# Tuning an antibody against a Rheinheimera monooxygenase

The target is a putative quinol monooxygenase from Rheinheimera. An antibody Fv is modelled along one of its strands, between a polar loop region and a hydrophobic patch beside the helices. Every structure and effect here is predicted by computer, and no binding has been measured.

Target sequence: MLTLVAEIVAEPGVAKQLKPLLEQLVGLTRKEYGCISYELYQESETHFLMFEEWLDQAALDKHMASVHFAEFNAAATQSNLLQQVKIRYLSRLN

Starting antibody: VH: QVQLVQSGAEVKKPGSSVKVSCKASGYGSTIRNIHWVRQAPGQGLEWIGYIFPSLGKIEYNQNFKDKATITADESTNTAYMELSSLRSEDTAFYFCARGIHALQYWGQGTTVTVSS VL: DIQLTQSPSSLSASVGDRVTMSCKSSQSLSYGGGPSLDLAWYQQKPGKAPKLLIYWLSVLQSGVPSRFSGSGSGTDFTLTISSLQPEDIATYYCHQDYDGYTFGGGTKLEIK

Computed backbone of the complex, before any changes:
């Protein structure tokens, strides 16, 4: 099982545009066979976190190649919504 | 679409300094993260450092801490890199770059030539 | 610092060939057996700025032909061109941002 957090830094003032796109991504990603958890959190107006658990590397690779992942990235880029996305990997302790 | 436009080529004498600019223009032109990358003639790419003003972050490659100073002016969407105490080994192409996941957008490069 | 070693330093192949090149890190780009997503590949043609090909190990940047693919884990990473085209003549660099920021030394790709 793979556990990770995506740290998402948005542009100021775009939360109204970004949140629906992230929620759509969550809904479609949760339908993927190897998606164990895919949970969206907001830390501040501009800082979002996606907590993710994947069955294995193959499941994560399939997600990264998915149409809905590509569509989210295209929409966020075209509308200039994001400043940075950083992935952090976690080891589960229990 | 973001375009990164760098200042023009510089010819400098040893011991002097140079300041290279990188202006973000076009759609999405606000300053975010700006990285600086060096490429000596016939050599590979070498990361110098970055600035991310909205996060209050500046980081340097250890090899460039005493050579390069990176700054930004958010009001003009321009990042700067100053190279001090120039030596012939500082002759290179210098690129600025940025992106969300990786370095998606690159400036055209600035040639800095240090010769006596 | 994490060092990236690319091999071979130069490579010659024919149009239509499957081409692979290697990037090896001095330490794992993951903790505790987790995913190694902090690897990117760049293409650079003479006199031009580098161009992003692949980020997060295997995700194609918009506009990059599907003949390019990336794979790997831990310390060993590979860029593959499934059918070499004449326009793929370039130098290829891997880059990591797991801990610090490091480019590999590059692999120069030429057509026979």
């Amino acid at each position: 099982m793979l556990t990770l957090v995506a740290e998402i830094v948005a542009e100021p003032g775009v939360a109204k545009q970004l949140k629906p796109l992230l929620e759509q991504l969550v809904g479609l990603t949760r339908k993927e066979y190897g998606c164990i958890s895919y949970e969206l959190y907001q830390e501040s107006e501009t800082h979002f976190l996606m907590f993710e658990e994947w069955l294995d590397q193959a499941a994560l690779d399939k997600h990264m190649a998915s149409v809905h992942f590509a569509e989210f990235n295209a929409a966020a880029t075209q509308s200039n919504l994001l400043q940075q996305v950083k992935i952090r990997y976690l080891s589960r302790l229990n | 679409q973001v375009q990164l436009v760098q200042s023009g080529a510089e010819v400098k004498k040893p011991g002097s300094s140079v300041k290279v600019s990188c202006k973000a223009s076009g759609y999405g032109s606000t300053i975010r993260n700006i990285h600086w990358v060096r490429q000596a003639p016939g050599q590979g790419l070498e990361w110098i450092g970055y600035i991310f003003p909205s996060l209050g972050k500046i980081e340097y490659n250890q090899n460039f801490k005493d050579k390069a100073t990176i700054t930004a002016d958010e009001s003009t969407n321009t990042a700067y890199m100053e190279l001090s105490s120039l030596r012939s080994e500082d002759t290179a192409f210098y690129f600025c770059a940025r992106g969300i996941h990786a370095l998606q957008y690159w400036g055209q490069g600035t040639t800095v030539t240090v010769s006596s | 610092d994490i060092q990236l070693t690319q091999s071979p330093s130069s490579l010659s192949a024919s149009v239509g060939d499957r081409v692979t090149m290697s990037c090896k890190s001095s330490q794992s780009l993951s903790y505790g057996g987790g995913p190694s997503l902090d690897l990117a590949w760049y293409q650079q043609k003479p006199g031009k700025a580098p161009k992003l090909l692949i980020y997060w190990l295997s995700v194609l940047q918009s506009g990059v032909p599907s003949r390019f693919s990336g794979s790997g884990s831990g310390t060993d990473f590979t860029l593959t061109i499934s059918s070499l085209q004449p326009e793929d003549i370039a130098t290829y660099y891997c880059h990591q941002d797991y801990d610090g920021y490091t480019f590999g030394g590059g692999t120069k790709l030429e057509i026979k």

H: and L: mark the antibody's heavy and light chains, each numbered sequentially. Unprefixed residues belong to the target.

At the start, H:I100 pairs backbone to backbone with V85. H:R32 forms a salt bridge with E11, L:D97 forms one with K86, and L:W56 rests against M64, F69, V85 and I87.

## H:T30Y/L:P35L/L:L37F/L:Y98I

How does the starting design take mutations across CDR-H1, CDR-L1 and CDR-L3?

Predicted binding is greatly reduced. Originally, H:T30 hydrogen-bonds to E11, L:P35 lies against L2, L60 and Y89, L:L37 meets I87, and L:Y98 grazes Y89. The variant cannot be placed reliably, so the cause is unresolved.

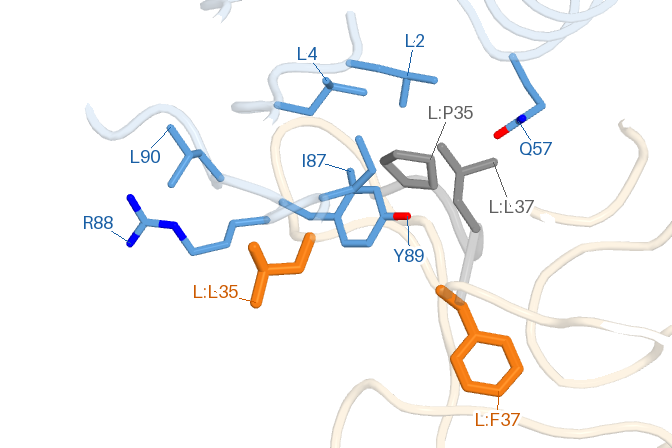
L:P35L/L:L37F overlaid on the earlier pose near L2, I87 and Y89, with old side chains gray, new ones orange and target residues blue. Dashes in these pictures mark polar contacts in a single prediction; the text goes by what most predictions agree on, which may be fewer bonds.

## H:G28Y/L:G34K

Can glycines in CDR-H1 and CDR-L1 take large side chains?

This pair is predicted to be very damaging. H:G28 only brushes N80, as L:G34 does L2. The loops may need glycine's flexibility, but no dependable complex emerges to show it.

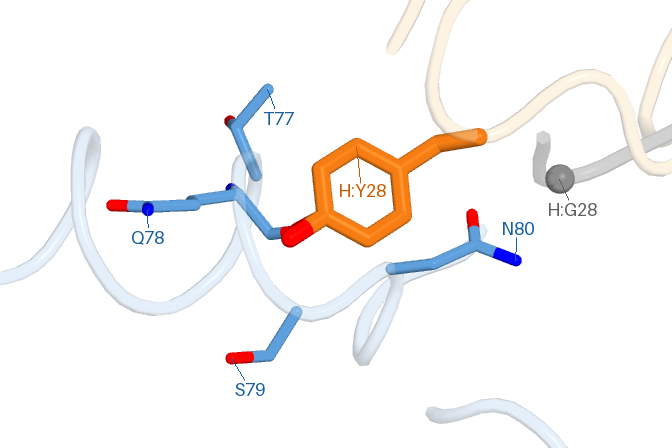
H:G28Y beside T77, Q78, S79 and N80.

## H:F52T/H:L55M

What if CDR-H2 receives threonine and methionine?

Predicted binding is sharply reduced, and the binding mode becomes uncertain. H:F52 lies across Q83 and Q84, whereas H:L55 skims V9, H47 and Q84. Losing the broad ring is a plausible cause, though it is not tested alone.

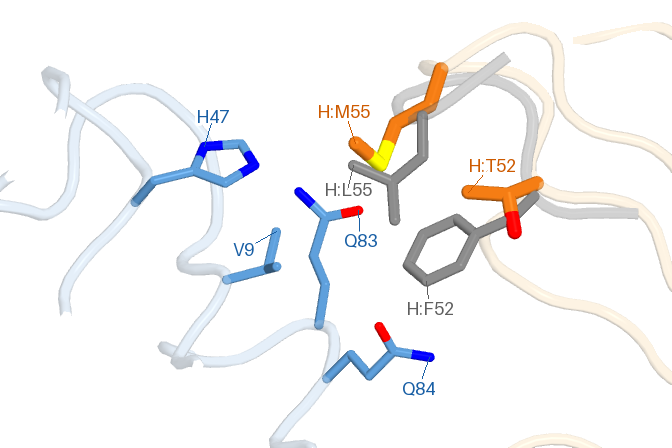
H:F52T/H:L55M superimposed on the earlier pose near V9, H47, Q83 and Q84.

## H:L55F/L:G32N

Does extra bulk suit these CDR-H2 and CDR-L1 positions?

The combination is predicted to be highly damaging. Both original residues are peripheral, H:L55 near H47 and L:G32 near S91. Such faint contacts do not explain the loss, and the variant has no trustworthy placement.

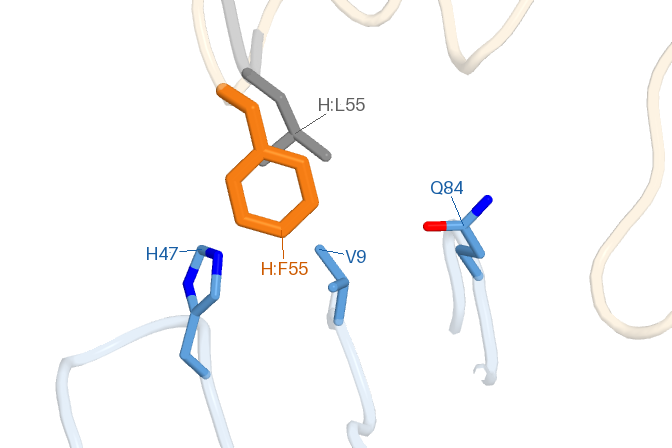
H:L55F near V9, H47 and Q84.

## L:L37F

What does this CDR-L1 phenylalanine do alone?

Predicted binding is greatly improved, making this the running best. Leucine contacts I87, while the larger ring also reaches L4 and L60, apparently filling the hydrophobic patch better. Elsewhere, L:D38 gains a salt bridge with K86, and H:I100 meets Q83. The first trial also contains L:L37F, so its loss probably involves the accompanying mutations.

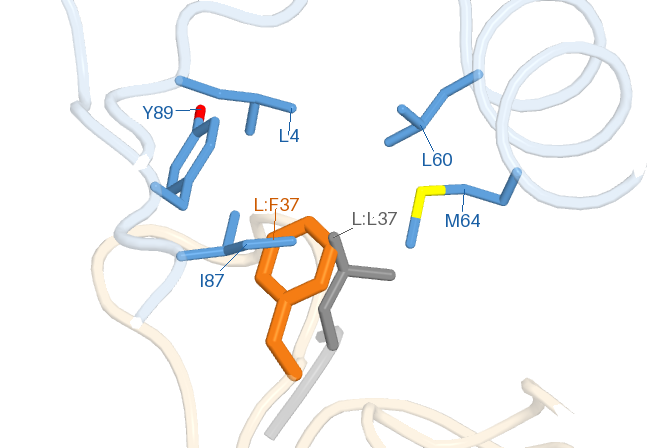
L:L37F among L4, L60, M64, I87 and Y89.

## H:G99P/L:D38V

How do proline in CDR-H3 and valine in CDR-L1 fare?

Predicted binding is reduced, and neither is kept. Valine cannot maintain the L:D38 salt bridge to K86. Proline grazes Q83 much as glycine does, but H:R32 loses its hydrogen bonds to N80 and the L82 backbone. Lost charge or a stiffer loop could contribute.

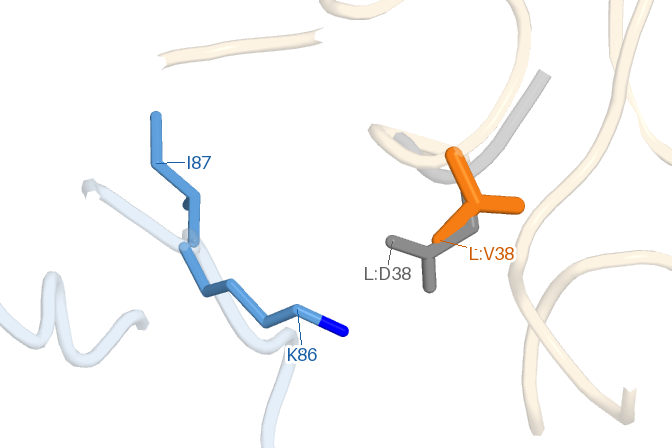
L:D38V beside K86 and I87.

## H:H101F/H:Q104E

What comes of phenylalanine and glutamate in CDR-H3?

The pair is predicted to be advantageous and joins the running best. Histidine scarcely reaches V85, whereas the more hydrophobic H:F101 settles against V85 and N73. L:Y55 also gains a hydrogen bond to N73. Neither H:Q104 nor H:E104 contacts the target steadily, so the ring is the likelier contributor, although its effect is not isolated.

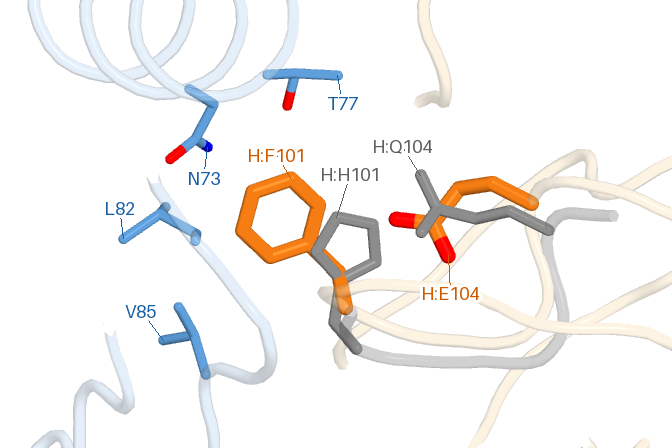
H:H101F/H:Q104E with N73, T77, L82 and V85.

## H:S29G/H:R32N/H:G99E/L:D97N

What happens when charges change across CDR-H1, CDR-H3 and CDR-L3?

Predicted binding is improved, and all four mutations carry forward. H:N32 hydrogen-bonds to Q83, while H:R98 takes over the former bonds of H:R32 to E11, N80 and the L82 backbone. The polar region thus keeps an arginine partner, now from another loop.

H:G29 and H:E99 touch the target only lightly. L:N97 keeps a backbone hydrogen bond to K86 but gives up the salt bridge. No single mutation can claim the gain.

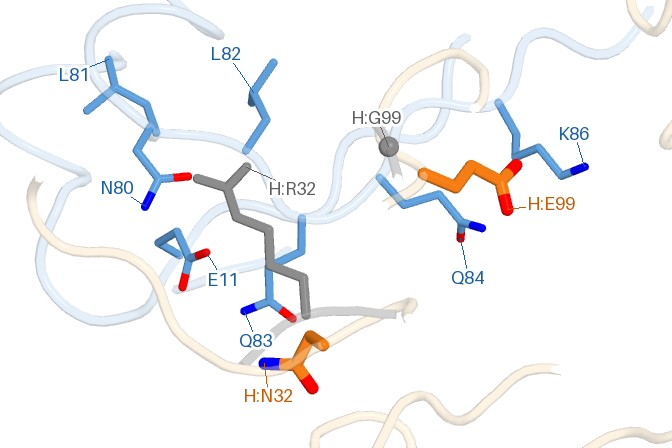
H:R32N/H:G99E near E11, N80, L82, Q83 and K86.

## H:G28K

Is there room for lysine in CDR-H1?

It is predicted to be tolerated, leaving the running best as it is. Glycine brushes E11 and N80, but lysine finds no lasting partner, even with that acid nearby. H:Y27 gains contact with N80 as H:N32 loses its hydrogen bond to Q83.

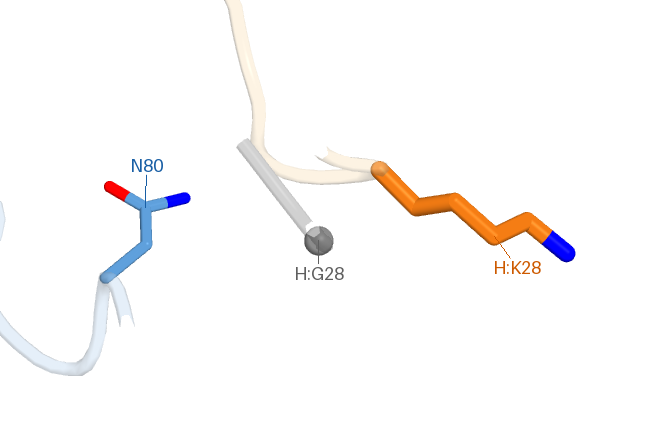
H:G28K near N80.

## H:G28N/H:Y105K

What about asparagine there, with lysine in CDR-H3?

Predicted binding is essentially unchanged, and neither mutation is adopted. Neither new residue engages the target steadily, and the H:Y105 hydrogen bond to the T77 backbone disappears, suggesting it is dispensable here. H:T30 replaces H:N32 in bonding to Q83.

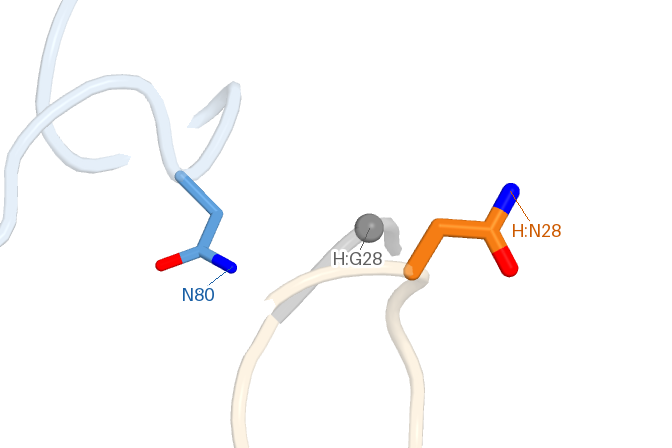
H:G28N beside N80.

## H:G28K/L:N97D

Does the CDR-H1 lysine fare differently with aspartate restored in CDR-L3?

Predicted binding is again about unchanged, so the running best stands. L:D97 trades the backbone hydrogen bond for a salt bridge to K86, which H:E99 also engages. Surface charge pairs often gain little because they must shed water, which may apply here.

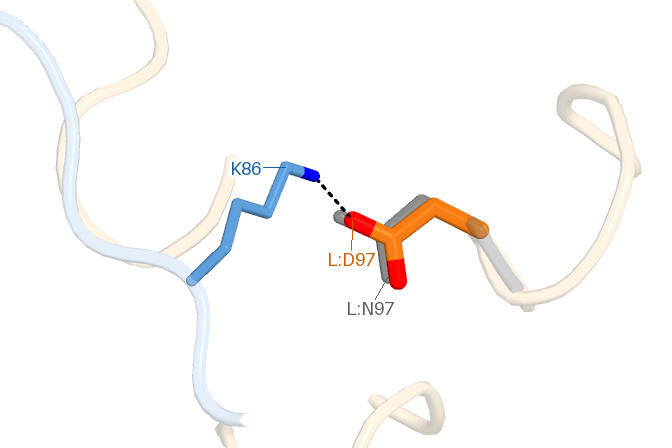
L:N97D next to K86.

## H:N33L/L:Y31F/L:F37L/L:N97D

What if two light-chain reversions accompany more hydrophobic residues in CDR-H1 and CDR-L1?

The set is predicted to be tolerated but is not retained. L:L37 keeps M64 and I87 while losing L4 and L60. H:L33 sits more firmly on Q84, L:F31 preserves the S91 contact, and L:D97 and H:E99 pair with K86. Given the ring's earlier benefit, gains elsewhere may be offsetting its removal.

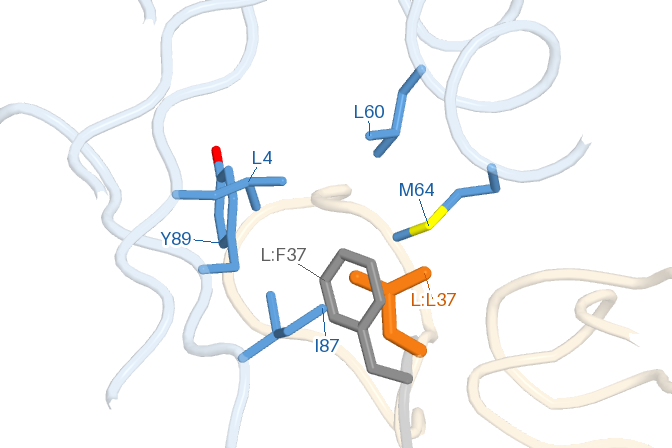
L:F37L with L4, L60, M64 and I87.

## H:R98I/L:D38Y

Can these charged residues in CDR-H3 and CDR-L1 become neutral?

Predicted binding is greatly reduced, with no reliable complex. Isoleucine cannot reproduce the bonds from H:R98 to E11, N80 and the L82 backbone. L:D38 only grazes K86 in the running best, making the lost arginine the stronger suspect, though tyrosine's bulk may matter too.

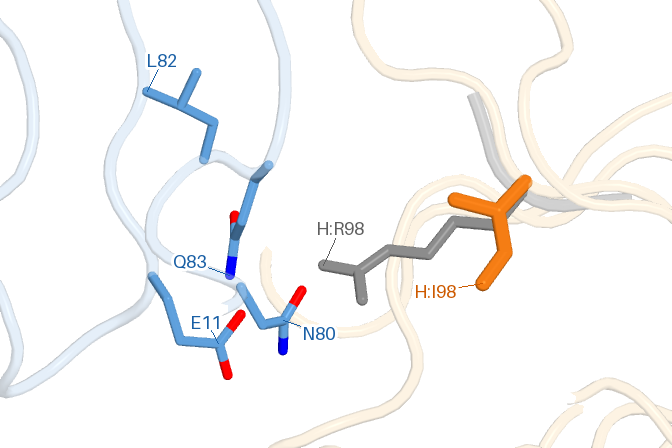
H:R98I near E11, N80, L82 and Q83.

## H:N32D/H:L55F/L:D38F/L:S62R

How do new charges and rings in each chain's first two CDRs behave?

Together they are predicted to be severely damaging. Beforehand, H:N32 bonds to Q83, while the others have only glancing contacts. The variant's placement is too uncertain to reveal a cause. H:L55F has now appeared in two large losses, but never alone.

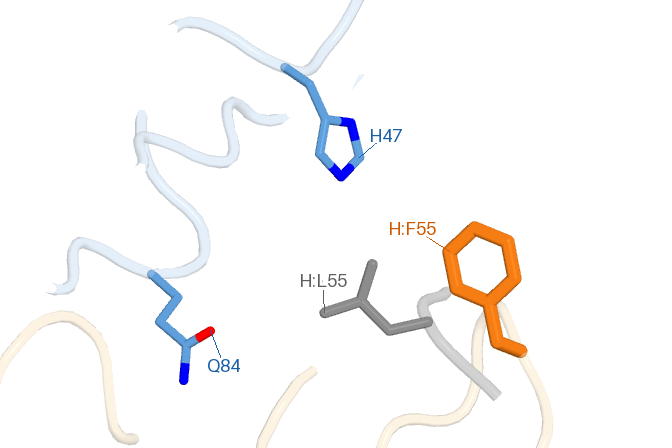
H:L55F laid onto the earlier pose beside H47 and Q84.

## H:Y27H/H:F52Y/L:P35Y/L:N97H

What follows from introducing a histidine and a tyrosine into each chain?

Predicted binding is reduced. H:H27 keeps the backbone bond to N80, H:Y52 adds a hydrogen bond to Q83, and H:N32 loses contact with Q83. L:H97 bonds to K86, and L:Y35 leaves L2 while reaching Q57 and M64. H:R98 also loses its bond to N80, so disturbed polar contacts may outweigh the added packing.

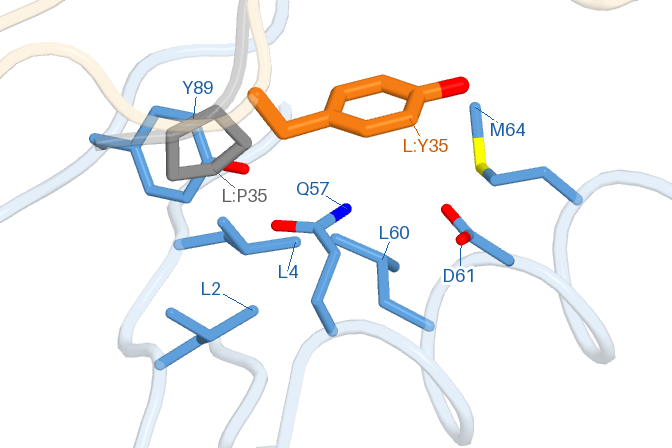
L:P35Y among L2, Q57, L60, M64 and Y89.

## H:Y27R/H:R98I/L:Y31P/L:W56M

Can arginine move from CDR-H3 to CDR-H1 while the light chain sheds two aromatic residues?

This is predicted to be very damaging. H:I98 disengages, and H:R27 rests on N80 without replacing the E11 salt bridge. L:M56 covers much of the tryptophan's patch but misses V85, while L:P31 meets Y89 instead of S91. Both the polar and hydrophobic regions appear to suffer.

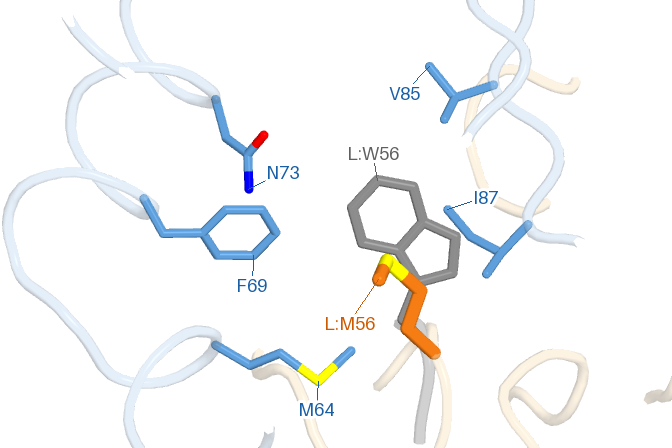
L:W56M against M64, F69, V85 and I87.

## H:T30R/H:R98N/L:Y31V/L:P35Y

What if arginine moves to another CDR-H1 position as CDR-L1 changes?

Predicted binding is steeply reduced. H:R30 only skims E11 and P12, forfeiting threonine's hydrogen bond, and the short H:N98 has no stable contact. L:V31 loses S91, and L:Y35 exchanges L2 and L60 for Q57. Removal of H:R98 again accompanies a large loss, suggesting it matters, though other mutations always come with it.

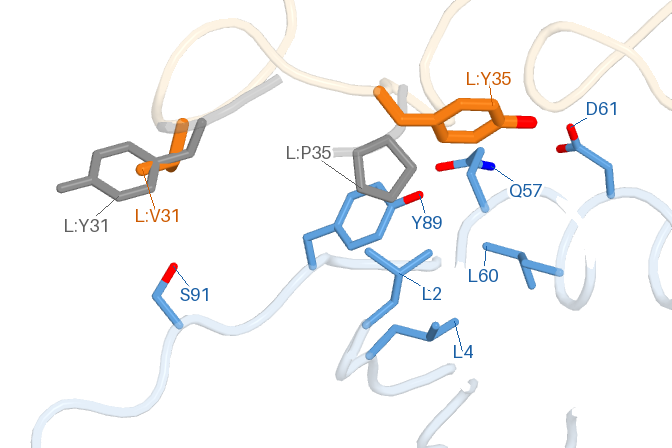
L:Y31V/L:P35Y near L2, Q57, L60, Y89 and S91.

## What does this target want from a binder?

The best design overall carries H:S29G/H:R32N/H:G99E/H:H101F/H:Q104E/L:L37F/L:D97N, and its predicted binding is greatly improved over the start.

Final antibody: VH: QVQLVQSGAEVKKPGSSVKVSCKASGYGGTINNIHWVRQAPGQGLEWIGYIFPSLGKIEYNQNFKDKATITADESTNTAYMELSSLRSEDTAFYFCAREIFALEYWGQGTTVTVSS VL: DIQLTQSPSSLSASVGDRVTMSCKSSQSLSYGGGPSFDLAWYQQKPGKAPKLLIYWLSVLQSGVPSRFSGSGSGTDFTLTISSLQPEDIATYYCHQNYDGYTFGGGTKLEIK

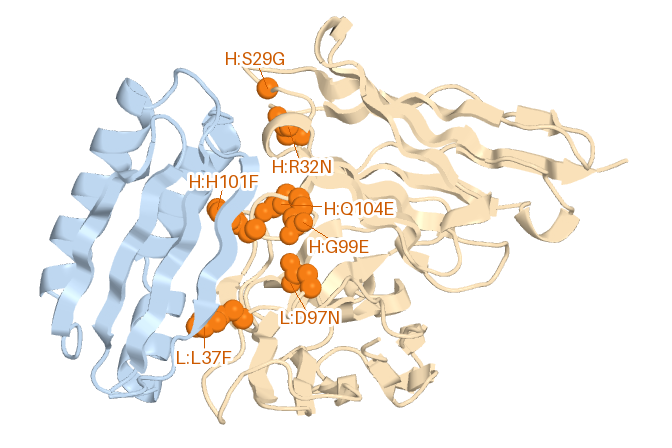
The final complex, with the target pale blue, the binder pale orange and mutated side chains as orange spheres.

The predictions favor aromatic cover over the hydrophobic patch: L:F37 on L4, L60, M64 and I87, with L:W56 and H:F101 around V85. Only L:F37 has an isolated benefit, and leucine can serve alongside other changes. Along the strand, the favored design keeps H:I100 paired with the V85 backbone and the H:F52 ring over Q83 and Q84.

At the polar end, they favor an arginine that reaches E11, N80 and the L82 backbone together, as H:R98 does. K86 accepts either amide or acid at L:N97, with no evident reward for extra salt bridges.

The predictions argue against combinations that remove this arginine without an equivalent, replace H:F52 or L:P35, or put hydrophobic residues at L:D38. Those that alter H:L55 or the CDR-L1 glycines L:G32 and L:G34 also fare poorly, so a lightly touching position is not necessarily free to change.